# Mutating a nanobody against a DUF86 domain-containing protein

The target is a DUF86 domain-containing protein from Bacteroidia: MFDTELALDTLSQIKDTLSMIMARTSHIHKVDDFYMNESGMILLDSVCMKLVAVGEAIKNLDKITNKELLLKYPAVNWKDIKGMRDIIVHHYFDIDASVILYSLQKEVPDLYSTICVMLRDLSR

The starting nanobody, numbered sequentially along its chain: EVKLVESGGGLVQPGGSLRLSCAASGSISSLIFIGWYRQTPGKQRDLVADILPNDDADYGDSVKGRFTISRDNTKNTVYLQMNSLKPEDTAVYYCYGVKSRRTKYWGQGTQVTVSS

In silico complex, binder last:
Amino acid sequence: MFDTELALDTLSQIKDTLSMIMARTSHIHKVDDFYMNESGMILLDSVCMKLVAVGEAIKNLDKITNKELLLKYPAVNWKDIKGMRDIIVHHYFDIDASVILYSLQKEVPDLYSTICVMLRDLSR
Amino acid sequence: EVKLVESGGGLVQPGGSLRLSCAASGSISSLIFIGWYRQTPGKQRDLVADILPNDDADYGDSVKGRFTISRDNTKNTVYLQMNSLKPEDTAVYYCYGVKSRRTKYWGQGTQVTVSS
């Protein structure tokens, strides 16, 4: 029905990006951790860029899969994931780090888990 | 290239326990998933269990609650703890790993026999 190899490549890129985000932010537990020093502020910028890239890759995955794949995984609120990308893009100069922290703590782990399940299901 | 080697099979009485190991020659972290299938004579291979990079596991219906899959990335090893074994668990158990849709690895299998 859709290009499974391209979908798997896209899912793998999303998985690797999410894994890197979680690894780089393992020491971030509160908003102040981003603002303690310049490396924390650079990390915040990097996380924002990577979340935008994930959102774009998810939109592309939806297109590649004819909007059929994501519907099979309703545990993730795909509108919220796409909405985070839009918030970052339109509010970058005044981004609220608490919104980013919430995403890191609540949304990224669940998304990562679901991407892993998708990869398995398409690879079985 | 990943080579999978099973160990821990053998003869056990009904109700007993056995722990299978699958040692990988390469990083199991690079696999989409890894796990266990089993085959009885005259039947197709059945999923026993598999495990994802985030430790989420899936189990075949006949083994849920009795078997536990786990992994140790530092040892590149996957384990299958088999409890409350029944004669119908008698089979050859194969370690199975998937790197991609086209790159799949099978071990040579280890015999598990549940008999009084």
């Amino acid at each position: 029905m859709f290009d499974t190899e391209l979908a798997l490549d896209t899912l793998s890129q999303i998985k690797d990006t999410l894994s890197m985000i979680m690894a780089r932010t393992s020491h971030i537990h509160k908003v102040d951790d981003f603002y303690m020093n310049e490396s924390g502020m650079i990390l915040l910028d990097s996380v924002c860029m990577k979340l935008v890239a994930v959102g774009e890759a998810i939109k592309n995955l939806d297109k590649i899969t004819n909007k059929e794949l994501l519907l099979k995984y309703p545990a993730v609120n795909w509108k919220d994931i796409k909405g985070m990308r839009d918030i970052i893009v339109h509010h970058y100069f005044d981004i609220d780090a608490s919104v980013i922290l919430y995403s890191l703590q609540k949304e990224v782990p669940d998304l990562y888990s679901t991407i892993c399940v998708m990869l398995r299901d398409l690879s079985r | 290239e990943v080579k999978l080697v099973e160990s821990g099979g053998g003869l056990v009485q009904p109700g007993g326990s056995l722990r299978l190991s699958c040692a990988a020659s390469g990083s199991i972290s690079s696999l989409i998933f890894i796990g266990w299938y089993r085959q009885t004579p005259g039947k197709q291979r059945d999923l026993v269990a598999d495990i994802l990079p985030n430790d989420d596991a899936d189990y075949g219906d006949s083994v849920k609650g009795r078997f536990t899959i786990s992994r140790d990335n530092t040892k590149n090893t996957v384990y299958l703890q088999m409890n409350s074994l029944k004669p119908e668990d008698t089979a050859v158990y194969y370690c199975y790993g998937v790197k991609s849709r086209r790159t799949k690895y099978w071990g040579q299998g280890t015999q598990v026999t549940v008999s009084s």

All structures and changes in binding here are computed, and none has been confirmed by measurement.

## I32W and L52Q

Do I32W and L52Q together strengthen binding? No, predicted binding gets weaker, and the starting design remains the template for further mutations.

In the binder, I32 of CDR1 rests against target L119, while L52 of CDR2 lies across target C116, V117 and R120. The mutant cannot be placed reliably on the target. Tryptophan may be too bulky, or glutamine poorly suited to a largely nonpolar patch, but the pair cannot tell us which.

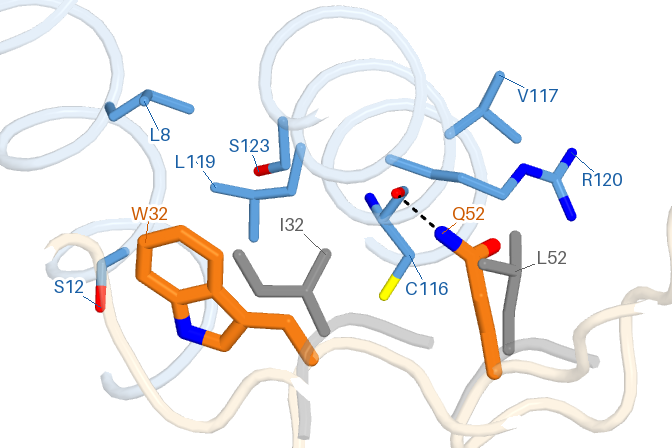
I32W and L52Q near target C116, V117, L119 and R120, with old side chains gray, new ones orange and target residues blue. In every panel, a dashed line is a polar contact in that particular model; the discussion ignores those that don't recur across predictions.

## L52G

Gain, loss or no change from L52G? A predicted loss, so leucine stays.

Glycine removes the side chain that covers target C116, V117 and R120, and no dependable pose emerges. The likely costs are a gap in the packing and a more flexible CDR2.

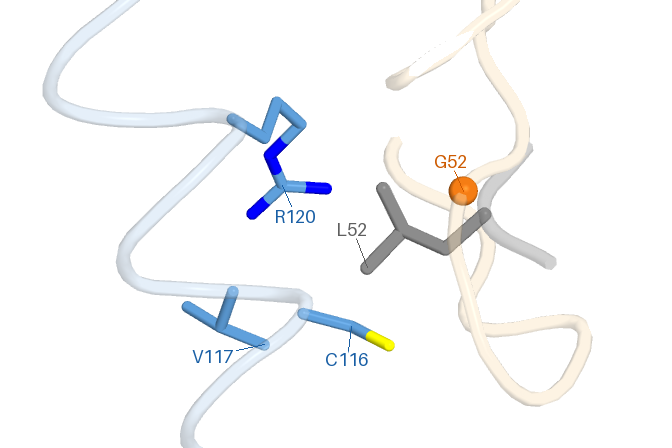
L52G laid onto the template's pose, beside target C116, V117 and R120.

## R101Y

Does the R101Y mutant bind more tightly than the template? No, it is predicted to bind about as tightly, and is not kept.

The binder's R101, in CDR3, touches target T4, E5 and L8 and forms a salt bridge with E5. Tyrosine still meets E5 and L8, and hydrogen-bonds to E5. Binder R102 takes up a salt bridge to E5, which may compensate for the missing charge. Elsewhere, binder D50 gains packing on target R120, while binder P53, N54 and D56 lose contacts with target C116, Y112 and S113, respectively.

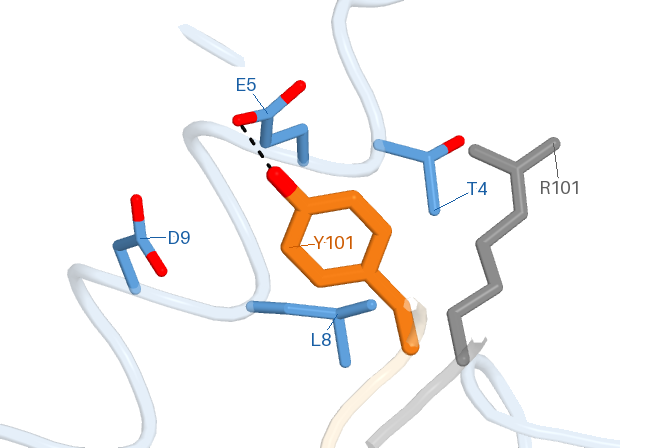
R101Y beside target T4, E5, L8 and D9.

## F33W

What does F33W do to the interaction? It loosens it, by prediction, and the template is unchanged.

The binder's F33, in CDR1, lies against target R120 and R124, whose long side chains offer good surfaces for an aromatic ring. Tryptophan is aromatic too, yet its placement is uncertain. Perhaps the larger ring does not fit.

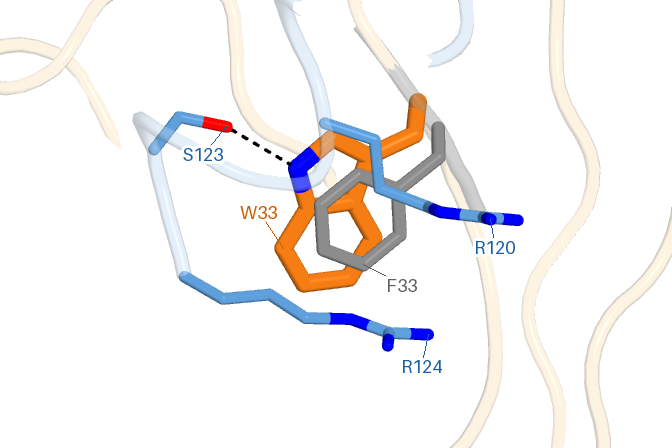
F33W beside target R120, S123 and R124.

## N54Y and D58W

Do N54Y and D58W strengthen binding? No, modelled binding weakens, and both are dropped.

In the binder's CDR2, N54 sits against target Y112 and S113 and hydrogen-bonds to S113, while D58 forms a salt bridge with target R124. With large rings at both positions, no trustworthy complex is found. Crowding or the lost charge could be responsible, and neither mutation can be blamed individually.

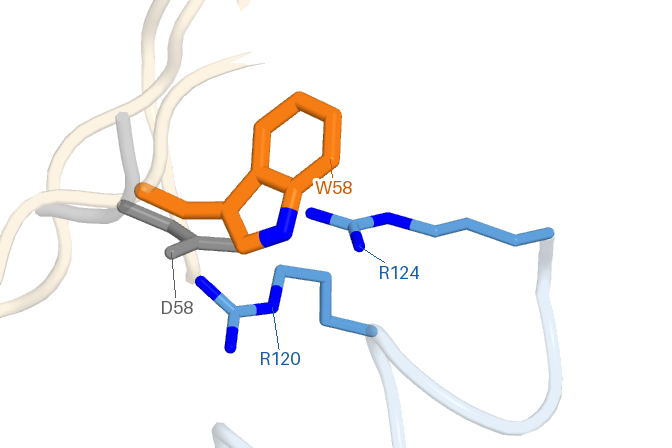
D58W beside target R120 and R124.

## N54T

Gain, loss or no change from N54T? A predicted gain, and this mutant becomes the template.

Threonine keeps the packing on target Y112 and S113 but lacks asparagine's hydrogen bond in this model. Binder I32 now reaches target R120, while binder P53 leaves target C116 and binder D56 loses its hydrogen bond to target S113. These contacts do not clearly explain the gain. A compact, branched side chain may simply sit better against the target's helix.

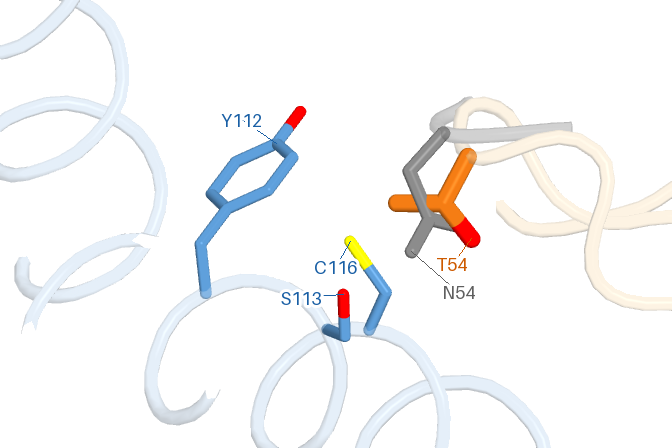
N54T beside target Y112, S113 and C116.

## D50W

Does the D50W mutant bind more tightly than the template? No, it is predicted to bind far less tightly, so aspartate stays.

The binder's D50, in CDR2, forms salt bridges with target R120 and R124. Tryptophan removes the negative charge and adds considerable bulk, and the mutant has no convincing pose. These arginines probably need an acidic partner here.

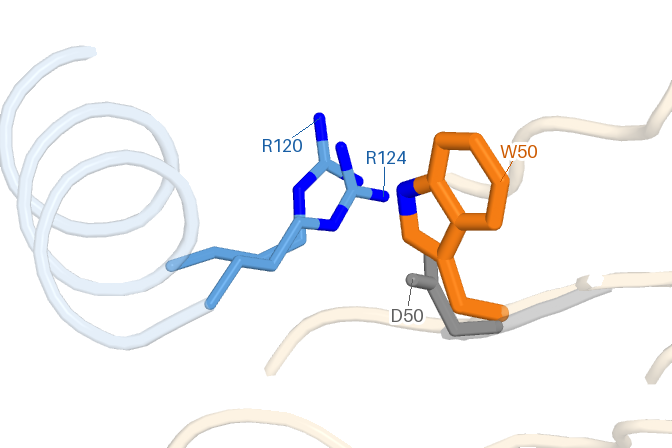
D50W laid onto the template's pose, beside target R120 and R124.

## I32K

What does I32K do to the interaction? It loosens it greatly in the prediction, and is discarded.

In the template, binder I32 lies against target L119 and R120. With lysine there, the binder cannot be positioned with confidence. A plausible reading is that a positive charge suits neither the nonpolar leucine nor the like-charged arginine.

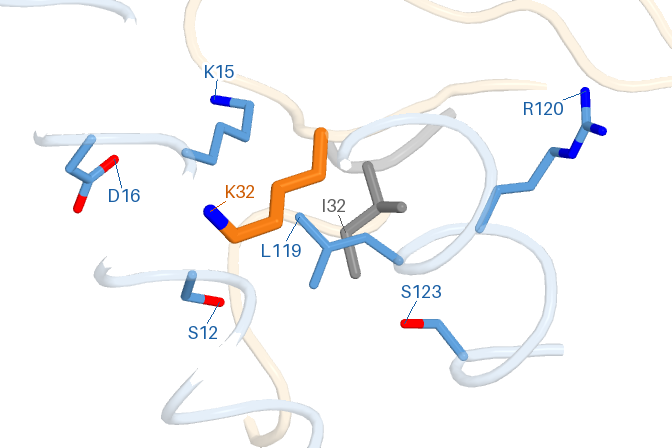
I32K near target K15, D16, L119 and R120.

## L52T

Does L52T strengthen binding? Yes, predicted binding is stronger, and L52T joins N54T in the template.

Threonine touches the same target residues as leucine: C116, V117 and R120. Around it, binder F33 gains contact with target S123, and binder D56 settles against target V117 and gains a backbone hydrogen bond with target R120. The shorter side chain may let its neighbors approach while still providing the packing that glycine cannot.

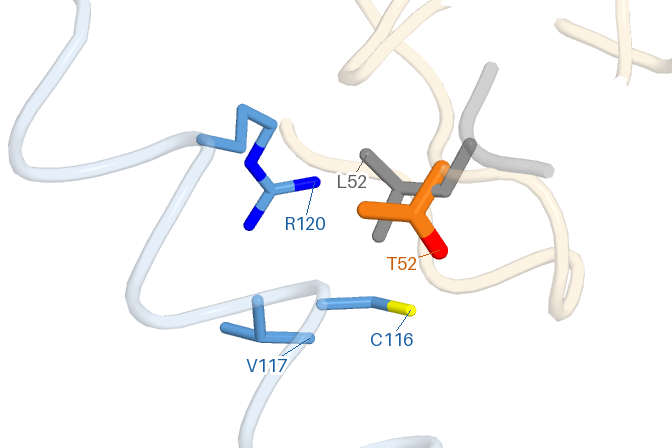
L52T beside target C116, V117 and R120.

## T54N and R101P

Gain, loss or no change from T54N with R101P? A large predicted loss, and neither is carried forward.

Binder T54 rests on target Y112 and S113, and binder R101 meets target E5 and L8, with a salt bridge to E5. The mutant yields no reliable arrangement. Restoring asparagine undoes an earlier gain, and proline both removes a charge and constrains the CDR3 backbone. Since asparagine allows a pose in the starting design, proline is a reasonable suspect, but its effect is not isolated.

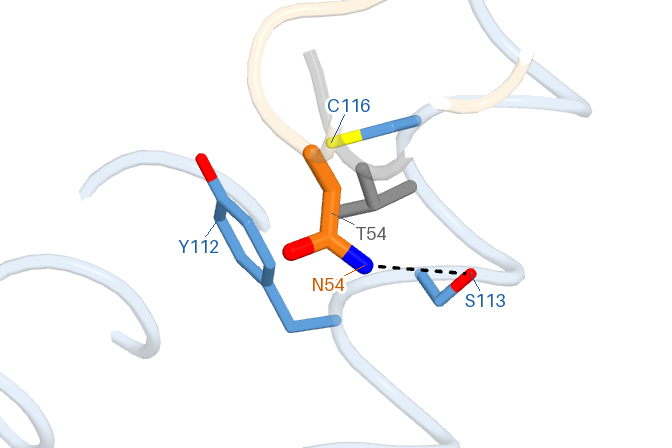
T54N beside target Y112, S113 and C116.

## V98S

Does the V98S mutant bind more tightly than the template? No, its computed binding is about the same, so valine stays.

The binder's V98, in CDR3, has no consistent contact with the target. Serine just grazes target S123, and binder K104 gains a hydrogen bond to that residue's backbone. These peripheral additions appear to count for little.

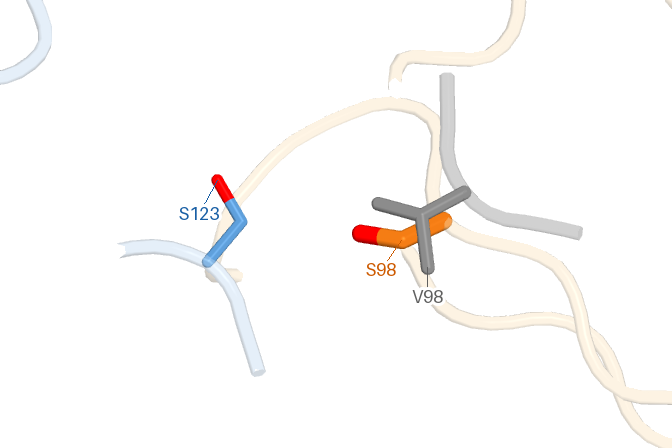
V98S beside target S123.

## D50Y

What does D50Y do to the interaction? It is predicted to loosen it greatly, leaving the template as it is.

Binder D50 now packs against target R120 as well as forming salt bridges with R120 and R124. Tyrosine, like tryptophan, leaves the pose unresolved. Its hydroxyl can hydrogen-bond, but a bulky neutral ring seems a poor substitute for a small carboxylate.

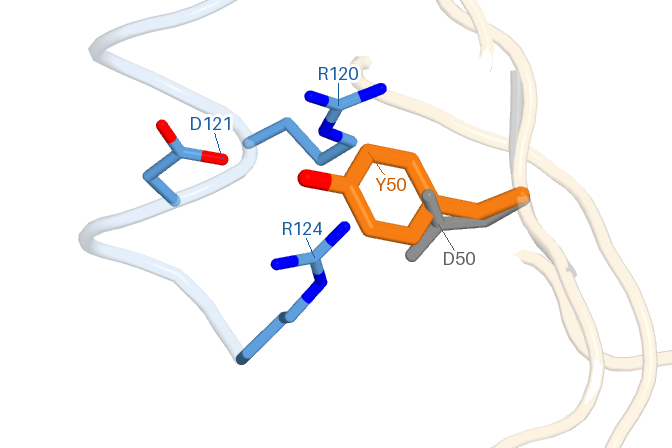
D50Y laid onto the template's pose, beside target R120, D121 and R124.

## D50G and D58S

Do D50G and D58S strengthen binding? No, predicted binding gets far weaker, and both aspartates stay.

These mutations remove the salt bridges from binder D50 to target R120 and R124, and from binder D58 to R124. No credible pose remains. Both replacements are small, so crowding is unlikely and lost charge is the simpler explanation. The share belonging to D58 is unknown.

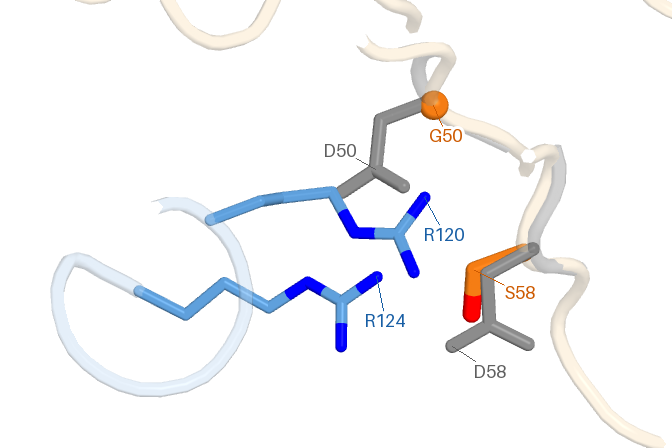
D50G and D58S laid onto the template's pose, beside target R120 and R124.

## D55G and D56V

Gain, loss or no change from D55G with D56V? A predicted gain, and both enter the template.

Position 55 in the binder's CDR2 makes no lasting target contact before or after. Binder V56, like the aspartate it replaces, lies against target V117 and keeps the backbone hydrogen bond with target R120. The unchanged contacts leave the gain unexplained. Valine may be a better nonpolar partner for V117, and glycine may ease the loop's turn, but neither can be credited alone.

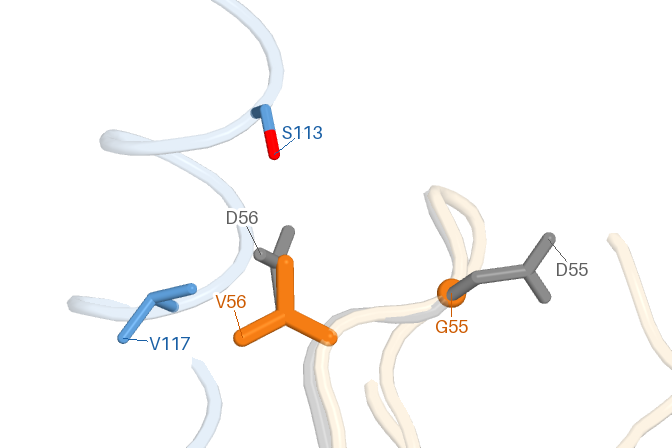
D55G and D56V near target S113 and V117.

## I51A

Does the I51A mutant bind more tightly than the template? No, less tightly by prediction, so isoleucine stays.

Position 51 in the binder's CDR2 only brushes target R120 with either side chain, so direct contact does not account for the loss. Isoleucine here usually points into a nanobody's core, and may support the loop from behind.

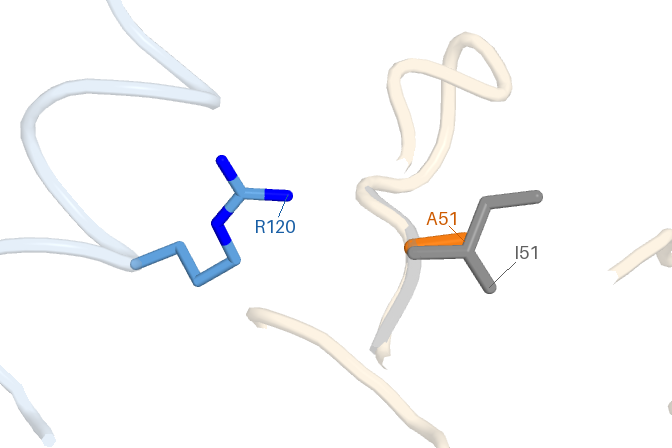
I51A near target R120.

## F33Q

What does F33Q do to the interaction? It loosens the modelled interaction greatly, and is set aside.

Binder F33 spans target R120, S123 and R124, whereas glutamine reaches only R120. Neighboring binder I32 also loses its contact with R120. Taken with F33W, this suggests that the site favors a flat, nonpolar ring of phenylalanine's size.

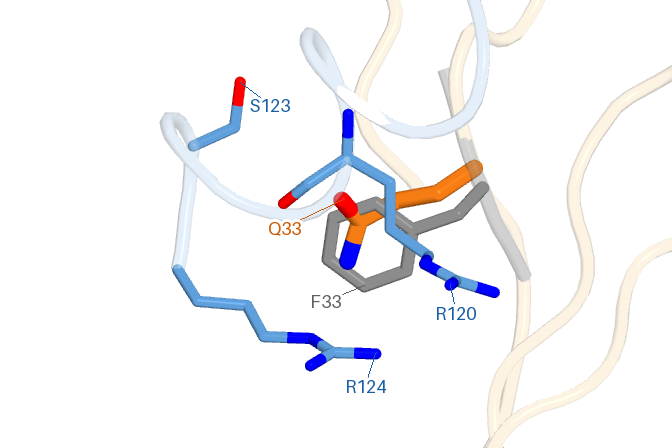
F33Q beside target R120, S123 and R124.

## R101K

Does R101K strengthen binding? No, predicted binding stays about the same, and arginine is retained.

Binder R101 touches target E5 and L8 and forms a salt bridge with E5. Lysine keeps only the L8 contact, despite its positive charge. As with tyrosine, the salt bridge from this position seems dispensable.

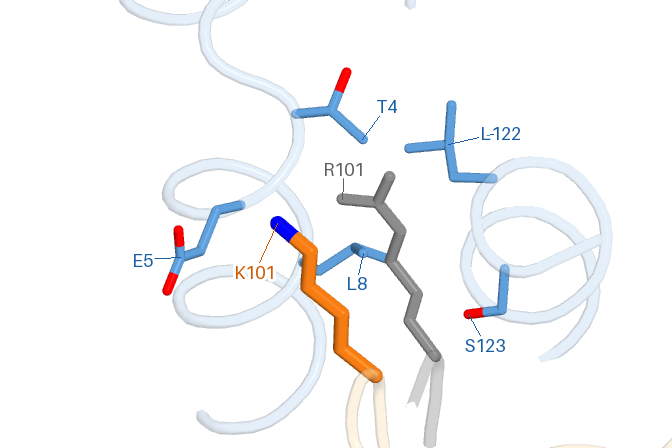
R101K near target T4, E5 and L8.

## The resulting design

The best design carries L52T, N54T, D55G and D56V, all in CDR2, and is predicted to bind far better than the start. Its interface is modelled with confidence, and includes a hydrogen bond from binder T54 to target S113 and renewed packing of binder P53 on target C116.

Its sequence: EVKLVESGGGLVQPGGSLRLSCAASGSISSLIFIGWYRQTPGKQRDLVADITPTGVADYGDSVKGRFTISRDNTKNTVYLQMNSLKPEDTAVYYCYGVKSRRTKYWGQGTQVTVSS

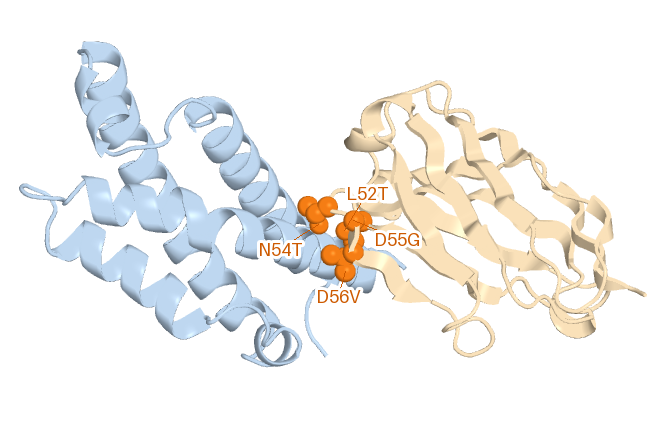
The whole final complex, with the target pale blue, the binder pale orange and the side chains that differ from the start as orange spheres.

## What this target wants from a binder

The predictions favor a binder that covers the target's helical stretch from Y112 to S123 and the terminal R124. Target R120 and R124 are best met by an acid at binder position 50 and phenylalanine at 33. Binder D58 adds a salt bridge to R124, though its importance is never tested alone. Nonpolar isoleucine at binder position 32 suits target L119 and R120.

Along the helix, the models prefer compact, branched side chains on the binder: threonine at 52 against target C116, V117 and R120, threonine at 54 against target Y112 and S113, and valine at 56 against target V117, introduced together with glycine at 55. Binder I51 is worth keeping, probably as structural support. Binder position 101, facing target E5 and L8, accepts arginine, lysine or tyrosine about equally.

The predictions argue against replacing the binder's D50 with a neutral ring, removing D50 and D58 together, putting lysine at 32, using tryptophan or glutamine at 33, or cutting back to alanine at 51 or glycine at 52. Tryptophan at 32 or 58, glutamine at 52, tyrosine at 54 and proline at 101 also call for caution, although each appears only within an unfavorable pair.